# Design review of a minibinder against phosphoglycolate phosphatase

The target was phosphoglycolate phosphatase from Gammaproteobacteria.

Target sequence: MICGTQPALVMFDLDGTLVDSVPDLARAVDLMLEGIGRAPAGEDKVRRWVGNGADMLVRRALAGGFEVDSDPLGGELFPIARELFLAAYAQANGRNSHIYPGVEALLEHYQAQGVPMAVVTNKPGSFTTELLDQLQLARYFPVVVAGDSLDQRKPHPAPLLHACSALGVEPDRALMIGDSKVDVEAARAAGCPVVCVSYGYNHGEAIQDAGADRVVDSLRELLPLNTQ

Starting binder sequence: QYDVERMYEGFKAFANIFEVNLTEEQAEEFKKLFKEILEHGKNQQEREKLMVEMYKAMFDAKDQAEFLEALREFLKKL

Co-folded model of the target and the binder:
Amino acid sequence: MICGTQPALVMFDLDGTLVDSVPDLARAVDLMLEGIGRAPAGEDKVRRWVGNGADMLVRRALAGGFEVDSDPLGGELFPIARELFLAAYAQANGRNSHIYPGVEALLEHYQAQGVPMAVVTNKPGSFTTELLDQLQLARYFPVVVAGDSLDQRKPHPAPLLHACSALGVEPDRALMIGDSKVDVEAARAAGCPVVCVSYGYNHGEAIQDAGADRVVDSLRELLPLNTQ
Amino acid sequence: QYDVERMYEGFKAFANIFEVNLTEEQAEEFKKLFKEILEHGKNQQEREKLMVEMYKAMFDAKDQAEFLEALREFLKKL
């Protein structure tokens, strides 16, 4: 449960929390699928598959579903598809991604209060940096922990603990804001309070069941009442 | 419904990264290759095997001339 005190650090997931990146991810998935002679998946399917890193997204796209099976070509298809996806996403990243309503208001609030902020994402570092720059969000985040920054990624607590250490904040004073059970699990393991947004990507499951301390429909709900 | 043009556009995005600059004639050769793959593949797995072989040839080629020769050899085998 979140105490009545202001956090000393706020950590954010990126995709599905700050930014709706599915249009760009779906474009890259669909180009990869078309490149190997398959029909596109479309945004609705890709939205259910995002959250466990790029390799898993490619595997789900090749499986045509959330559950992945063995590669019928004995493992030869995945490396090719992965290269095609990464190439396509390098061109698509940031083109049609959007900051969610309420995000910038909350970021401005914490910046004005002198509360340091970090991004903690399973998204690869080069794409993370590029997306933050293109959307003019990078200025808010002195610390970015990307999917390849450490040997471990969410739901492991190490990325959150790393951000805490880098900014000199104890985990129980560091708020995690995310959109999936992956974020809740990482926060619980790190000893951080956690809030989830309802509008993100939780693999088609209700985020209310993920066990966050609070679920909000917009990050504006975290602002003081006199600024809402 | 998948078609040759969509397949070619997907390939073209990747050719950009590998600095493969196709003439109009070479682009038509690739469209012909994709058409032959769609026609000779008996099922999705066989078509995907052919596509994997093509992309492996592209990744392994040291320059555009070597890749185009590999493409022509691949077409003969179909």
């Amino acid at each position: 449960m979140i105490c009545g005190t202001q956090p000393a650090l706020v950590m954010f997931d990126l995709d599905g929390t700050l930014v709706d990146s599915v249009p760009d991810l779906a474009r890259a998935v669909d180009l990869m699928l078309e490149g190997i002679g398959r029909a596109p998946a479309g945004e609705d399917k890709v939205r259910r598959w995002v959250g466990n890193g790029a390799d898993m997204l490619v595997r789900r796209a090749l499986a045509g579903g959330f559950e992945v099976d063995s590669d019928p070509l004995g493992g030869e298809l995945f490396p090719i598809a992965r290269e095609l996806f990464l190439a396509a996403y390098a061109q698509a990243n940031g083109r049609n991604s959007h900051i969610y309503p309420g995000v910038e208001a909350l970021l401005e609030h914490y910046q004005a209060q002198g509360v340091p902020m970090a991004v903690v994402t399973n998204k690869p570092g080069s794409f993370t940096t590029e997306l933050l720059d293109q959307l003019q969000l990078a200025r808010y985040f002195p610390v970015v922990v990307a999917g390849d920054s450490l040997d471990q990624r969410k739901p492991h607590p190490a990325p959150l603990l790393h951000a805490c250490s880098a900014l000199g904040v104890e985990p129980d004073r560091a708020l995690m804001i995310g959109d999936s059970k992956v974020d809740v699990e990482a926060a619980r393991a790190a000893g951080c309070p956690v809030v989830c947004v309802s509008y993100g990507y939780n693999h088609g499951e209700a985020i209310q069941d993920a066990g966050a301390d609070r679920v909000v429909d917009s990050l504006r709900e975290l602002l003081p009442l006199n600024t809402q | 419904q998948y078609d040759v043009e969509r397949m070619y556009e997907g390939f073209k995005a990747f050719a950009n990264i590998f600095e493969v600059n196709l003439t109009e004639e070479q682009a038509e050769e690739f469209k012909k290759l994709f058409k032959e793959i769609l026609e000779h593949g008996k099922n999705q797995q066989e078509r995907e095997k052919l596509m994997v072989e093509m992309y492996k040839a592209m990744f392994d080629a040291k320059d555009q001339a070597e890749f185009l020769e590999a493409l022509r050899e691949f077409l003969k085998k179909l």

All structures here were computed, and every effect on binding was judged from those predicted complexes rather than measured.

## Arg6 to Ala, Phe14 to Ala and Gln44 to Leu

In the starting binder's first helix, Arg6 formed a salt bridge with target Glu34, and Phe14 lay against target Leu84, Ala87 and Ala88. Gln44, in the third helix, grazed target Arg38. With the first two changed to alanine and Gln44 to leucine, predicted binding was about preserved, and the starting design remained the incumbent.

Ala6 still rested on target Glu34, Ala14 only brushed target Leu84 and Ala87, and Leu44 made no steady contact. Neither the salt bridge nor the aromatic ring appeared essential.

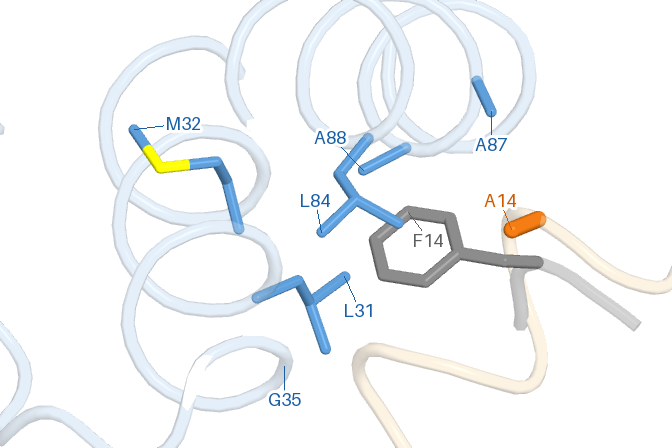
Binder Phe14 (gray) to Ala (orange), with target residues in blue, including Leu31, Leu84, Ala87 and Ala88. These views use one predicted model apiece and draw its polar contacts as dashes; the text goes by what most predictions agree on, which may be fewer bonds.

## Arg6 to Lys, Gly10 to Phe and Tyr55 to Ser

Binder Arg6 paired with target Glu34, and Gly10 lightly touched target Leu31. Tyr55, in the binder's third helix, hydrogen-bonded to the backbone of target Gly35 and packed against Gly35, Ile80 and Leu84. The predicted effect of changing them to lysine, phenylalanine and serine was strongly unfavorable.

The design could not be placed reliably on the target. Serine probably left the tyrosine's space empty, and phenylalanine may have been too large for a glycine site, but these effects could not be separated.

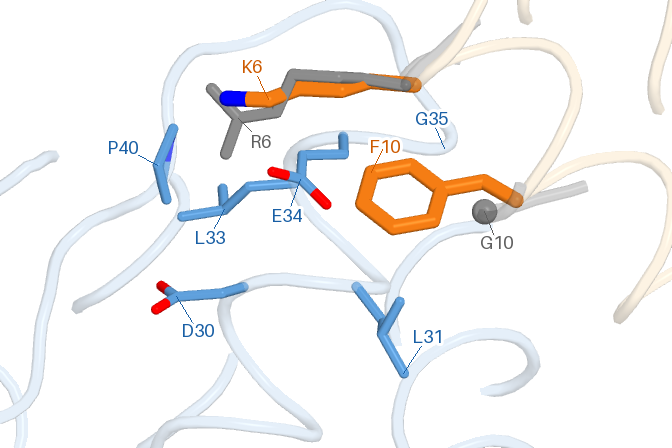
Gly10 to Phe and Arg6 to Lys, laid onto the incumbent's pose beside target Leu31, Glu34 and Gly35.

## Gln45 to Leu, Glu48 to Met and Val52 to Glu

Along the binder's third helix, Gln45 brushed target Pro72 and Leu73, Glu48 formed a salt bridge with target Arg38, and Val52 sat against target Leu77 and Ile80. With leucine, methionine and glutamate in their respective places, modelled binding fell steeply.

No convincing pose emerged. A plausible reading was that the design removed a charge where the target offered a partner and added one where the target was hydrophobic.

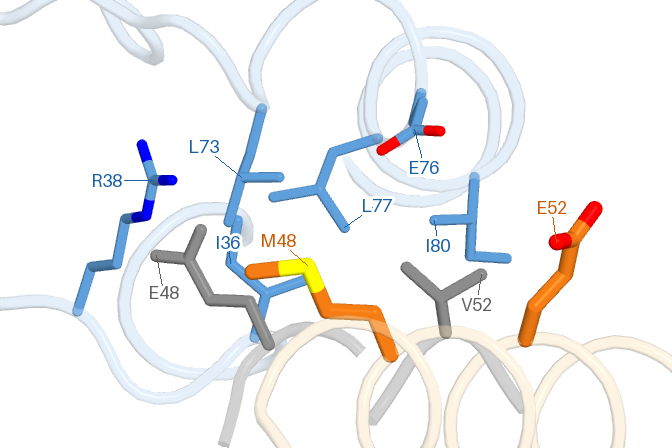
Glu48 to Met and Val52 to Glu, near target Arg38, Glu76, Leu77 and Ile80.

## Ile17 to Tyr and Tyr55 to Thr

Binder Ile17, which rested on target Ala87, became tyrosine, while Tyr55, which spanned target Gly35, Ile80 and Leu84, became threonine. Predicted binding was sharply down against the incumbent.

Tyr17 reached target Leu31, Ala87, Ala88 and Gln91, but Thr55 kept only target Leu84 and lacked the backbone hydrogen bond. Binder Glu48 and Met51 gained packing against target Arg38 and Gly35, respectively. Against that, binder Lys56 lost its salt bridge to target Glu76, and binder Tyr2 and Phe59 lost their packing against target Arg38 and Ile80. Broader contact at position 17 apparently could not offset a loosened third helix.

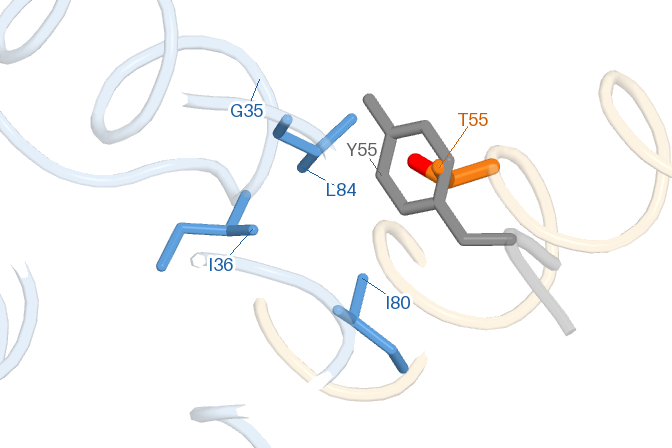
Tyr55 to Thr, with target Gly35, Ile36, Ile80 and Leu84.

## Val52 to Ser and Tyr55 to Val

Binder Val52 and Tyr55 together covered target Leu77, Ile80 and Leu84, with the tyrosine also bonded to target Gly35. The design carrying serine at 52 and valine at 55 was classed as greatly reducing predicted affinity.

Its position on the target was uncertain. Both changes removed nonpolar surface from the same patch, and valine, though hydrophobic, probably lacked the reach to replace tyrosine.

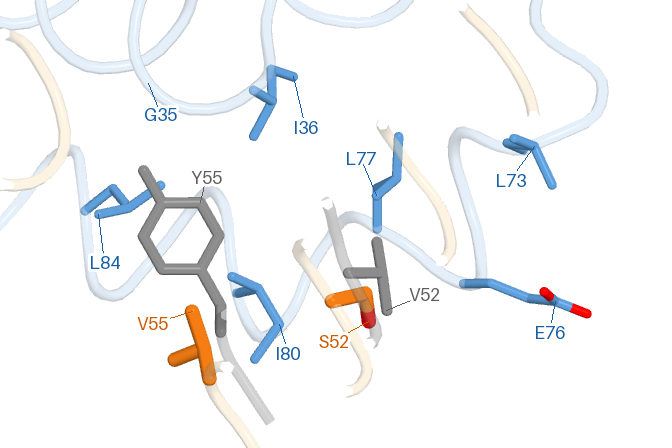
Tyr55 to Val and Val52 to Ser, facing target Gly35, Leu77, Ile80 and Leu84.

## Met7 to Tyr, Met51 to Asn and Lys56 to Leu

Binder Met7 lay against Gly37 in a target loop, Met51 against target Ile36, and Lys56 paired with target Glu76. Changing them to tyrosine, asparagine and leucine was predicted to disfavor complex formation strongly.

There was no dependable pose to inspect. Asparagine was a short, polar partner for an isoleucine, and leucine could not keep the salt bridge. Either might have mattered, as might the added bulk at position 7.

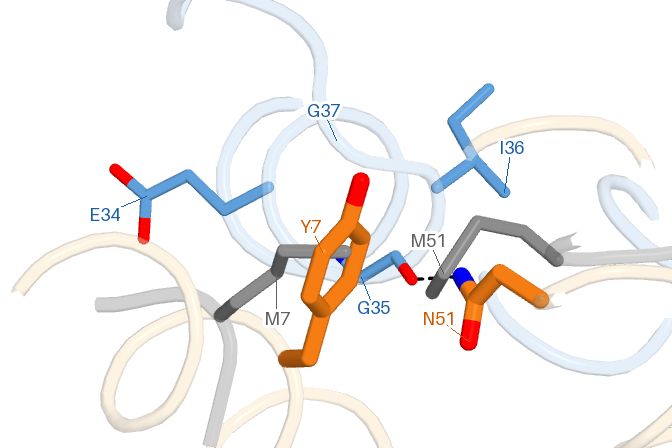
Met7 to Tyr and Met51 to Asn, alongside target Glu34, Gly35, Ile36 and Gly37.

## Glu48 to Trp and Met51 to Leu

Binder Glu48, the partner of target Arg38, became tryptophan, and Met51, which contacted target Ile36, became leucine. Computed binding to the target was greatly diminished.

The complex had no well-defined arrangement. Tryptophan exchanged a complementary charge for a bulky ring, and branched leucine may have fitted less easily than flexible methionine. Keeping position 51 hydrophobic was not enough in this combination.

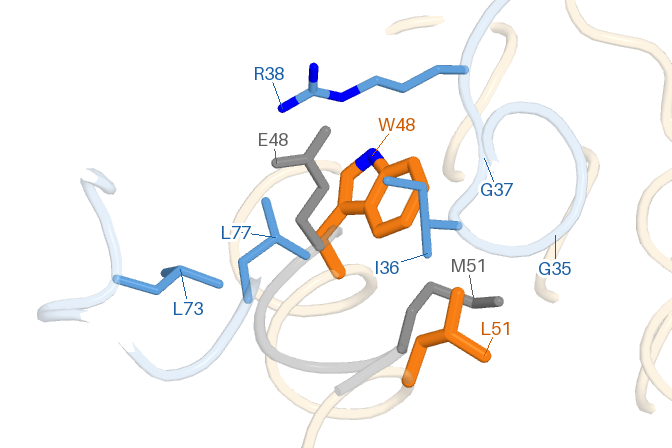
Glu48 to Trp and Met51 to Leu, laid onto the incumbent's pose near target Ile36, Arg38, Leu73 and Leu77.

## Ile17 to Val and Phe18 to Leu

In the binder's first helix, Ile17 touched target Ala87, while Phe18 had no steady contact with the target. The predicted effect of trimming them to valine and leucine was favorable. This design became the incumbent, and both changes were carried forward.

Val17 kept the contact with target Ala87, Leu18 stayed off the interface, and binder Ala13 gained a backbone hydrogen bond to target Gln91. The smaller side chains may have let the helix settle differently, though neither could be credited alone.

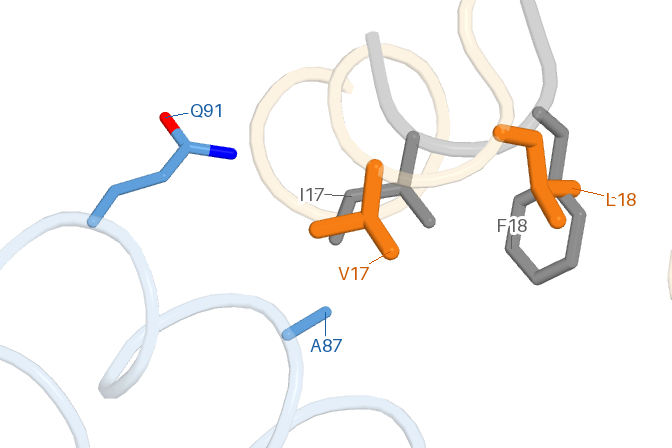
Ile17 to Val and Phe18 to Leu, with target Ala87 and Gln91.

## Tyr2 to Leu, Phe14 to Met and Tyr55 to Phe

In the new incumbent, Tyr2 had no steady target contact, Phe14 lay on target Leu84 and Ala87, and Tyr55 retained its packing and its hydrogen bond to target Gly35. With leucine, methionine and phenylalanine in their places, predicted binding fell a long way.

Leu2 met target Gly37 and Arg38, and Met14 met target Glu83, Leu84 and Ala87. Phe55 held target Ile80 and Leu84 but lost Gly35, and the bond from binder Ala13 to target Gln91 disappeared. The lost hydrogen bonds probably outweighed the new packing.

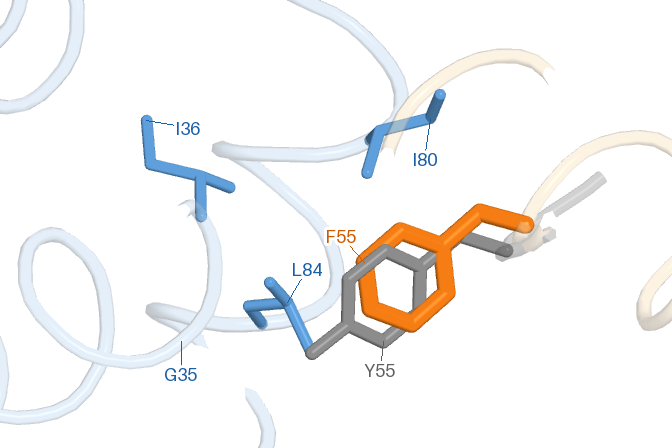
Tyr55 to Phe, among target Gly35, Ile36, Ile80 and Leu84.

## Tyr2 to Leu and Tyr55 to Phe

This design kept Phe14 but again replaced the unengaged Tyr2 with leucine and Tyr55, the partner of target Gly35, with phenylalanine. Modelled binding was down against the incumbent, though less severely.

Leu2 made no steady contact, and Phe55 again reached only target Ile80 and Leu84. Binder Gln44 gained packing against target Arg38. Because position 2 was off the interface before and after, the missing hydroxyl at 55 was the likelier cause. The comparison also suggested that Met14 had added to the previous design's loss.

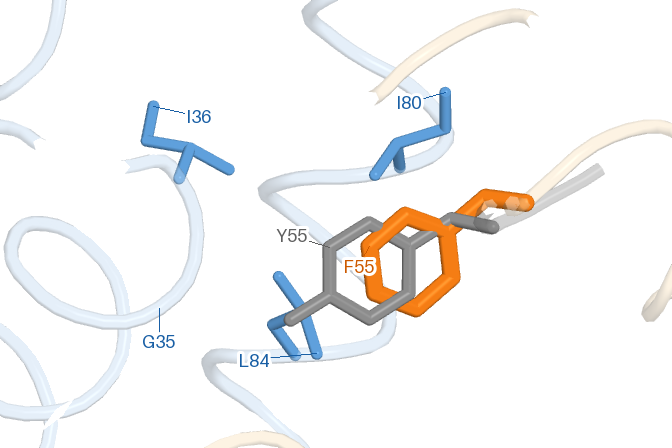
Tyr55 to Phe, shown against target Gly35, Ile36, Ile80 and Leu84.

## Gly10 to Ala, Ala13 to Gly and Lys56 to Arg

Binder Gly10 skimmed target Leu31 and Gly35, Ala13 touched target Ala88 and bonded to Gln91, and Lys56 paired with target Glu76. Their replacement by alanine, glycine and arginine was classed as reducing predicted affinity.

Arg56 kept the salt bridge, and Ala10 made only glancing contacts. Gly13 lost both of the alanine's interactions and merely grazed target Ala87. That loss, together with glycine's weak tendency to form helices, may have outweighed new packing by binder Met7 and Val52 against target Gly35 and Glu76.

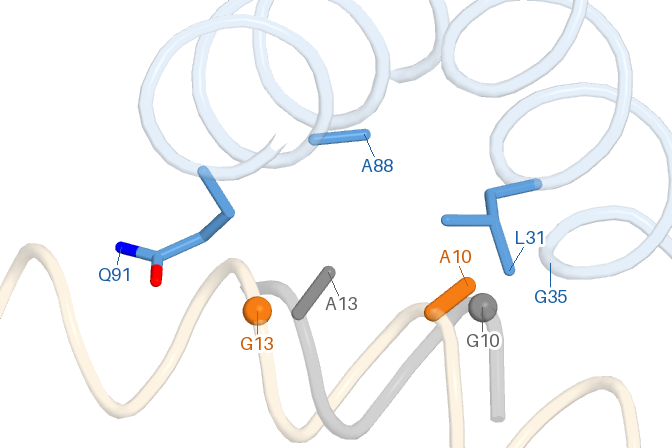
Ala13 to Gly and Gly10 to Ala, near target Leu31, Gly35, Ala88 and Gln91.

## Tyr8 to Phe, Phe14 to Met and Ala57 to Leu

Binder Tyr8 and Ala57 had no steady target contacts, while Phe14 rested on target Leu84 and Ala87. Phenylalanine at 8, methionine at 14 and leucine at 57 were together predicted to favor complex formation. All three were carried forward in the new incumbent.

Met14 lay against target Leu31 and Leu84, while Phe8 and Leu57 remained off the interface. Binder Val17 gained contact with target Ala88 and a backbone hydrogen bond to Gln91, both of which binder Ala13 lost. Binder Glu48 added packing against target Arg38, and binder Arg6 gave up its packing against target Glu34.

Flexible methionine may have suited the two leucines, but it had sat differently and seemed harmful alongside Leu2 and Phe55. Any benefit therefore appeared to depend on context, and the other two changes could have contributed through the binder's own fold.

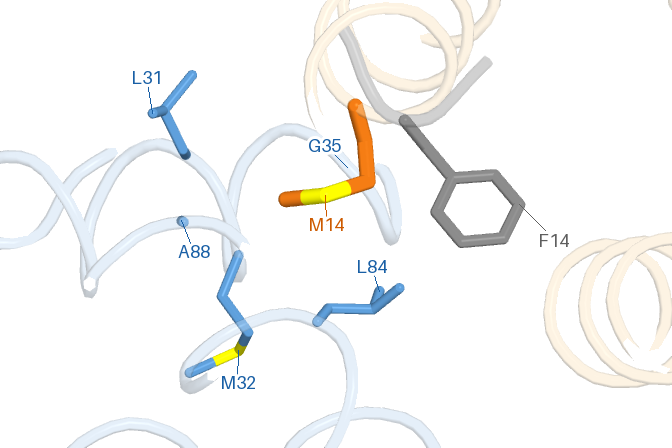
Phe14 to Met, with the earlier binder laid onto this design's pose near target Leu31, Met32, Leu84 and Ala88.

## Gly10 to Leu and Met51 to Tyr

Binder Gly10, which grazed target Glu34 and Gly35, became leucine. Met51, now against target Ile36 and Gly37, became tyrosine. Predicted binding to the target was severely diminished.

No trustworthy pose resulted. Both changes added bulk where the target's helix turned into a loop, so crowding was a reasonable, unconfirmed explanation.

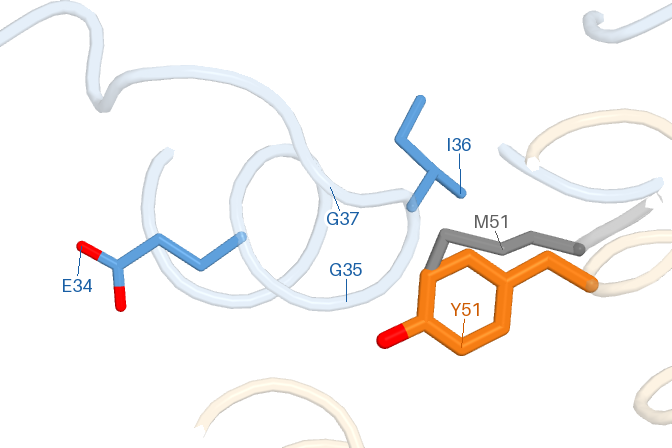
Met51 to Tyr, beside target Glu34, Gly35, Ile36 and Gly37.

## Phe11 to Arg, Lys49 to Ala and Met51 to Lys

Binder Phe11 lightly touched target Glu34 and Gly35, Lys49 brushed target Leu73, and Met51 covered target Ile36 and Gly37. The computed effect of arginine, alanine and lysine at these positions was highly unfavorable.

The binder could not be placed with confidence. Two hydrophobic side chains had become positively charged, which probably made them costly to bury against the target or within the binder.

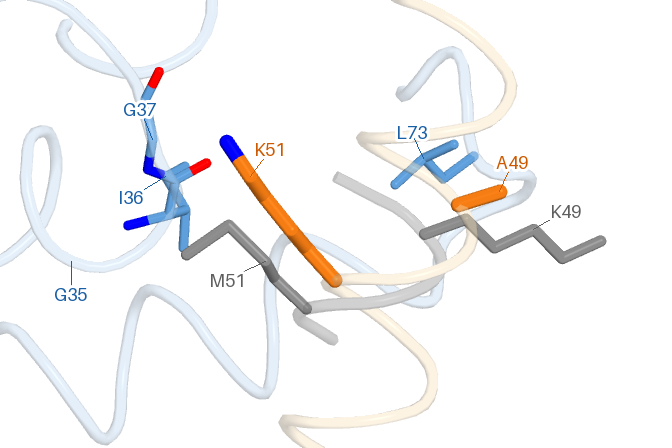
Met51 to Lys and Lys49 to Ala, laid onto the incumbent's pose near target Gly35, Ile36, Gly37 and Leu73.

## Phe11 to Met, Lys49 to Arg and Tyr55 to Gln

Binder Phe11 skimmed target Glu34 and Gly35, Lys49 grazed target Leu73, and Tyr55 linked target Gly35 with Ile80 and Leu84. With methionine, arginine and glutamine in their places, expected binding fell far below the incumbent's.

The pose shifted. Gln55 hydrogen-bonded to the backbone of target Glu76 and Ile80, both it and Met11 lay against Ile80, and Arg49 still only grazed target Leu73. The third helix gained contacts with target Glu76, Leu77 and Pro79, but binder Met14 left target Leu31 and Leu84, and binder Val17 left target Ala87. The new hydrogen bonds apparently came at the expense of the first helix's packing.

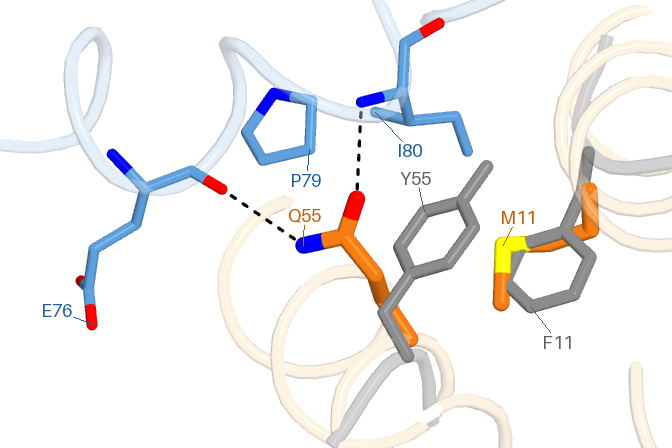
Tyr55 to Gln and Phe11 to Met, with the earlier binder laid onto this design's pose near target Glu76, Pro79 and Ile80.

## The final design and what the target wanted

The best design combined Ile17 to Val and Phe18 to Leu with Tyr8 to Phe, Phe14 to Met and Ala57 to Leu. Its predicted binding was far better than the starting design's, and its interface was modelled with confidence.

Final binder sequence: QYDVERMFEGFKAMANVLEVNLTEEQAEEFKKLFKEILEHGKNQQEREKLMVEMYKLMFDAKDQAEFLEALREFLKKL

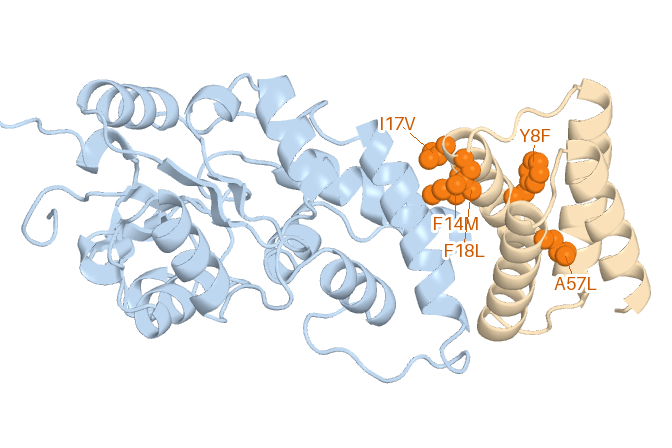
The final complex, with the target in pale blue, the binder in pale orange and the side chains that differ from the start as orange spheres.

The predictions most consistently favored tyrosine at binder position 55, with its ring against target Ile80 and Leu84 and a hydrogen bond to the Gly35 backbone. Every design that replaced it fared worse, even with phenylalanine, although each also carried other changes.

Around it, the favored third helix matched hydrophobic side chains to the target's surface: Met51 to target Ile36 and Gly37, Val52 to target Leu77, and Phe59 to target Ile80 and Glu83. It also offered an acid at 48 for target Arg38, a base at 56 for target Glu76, and a hydrogen bond from Gln45 to the backbone of target Pro72. Binder Glu53 lay close to the like-charged target Glu76, a possible liability that went untested.

On the first helix, the predictions favored designs with modest hydrophobic side chains: Met7 at target Gly37, Met14 at target Leu31 and Leu84, and Val17 at target Ala87 and Ala88, with a backbone hydrogen bond to target Gln91. They disfavored combinations that enlarged binder Gly10, put glycine at 13, removed the charge at 48 or 56, made 52 polar or replaced Met51.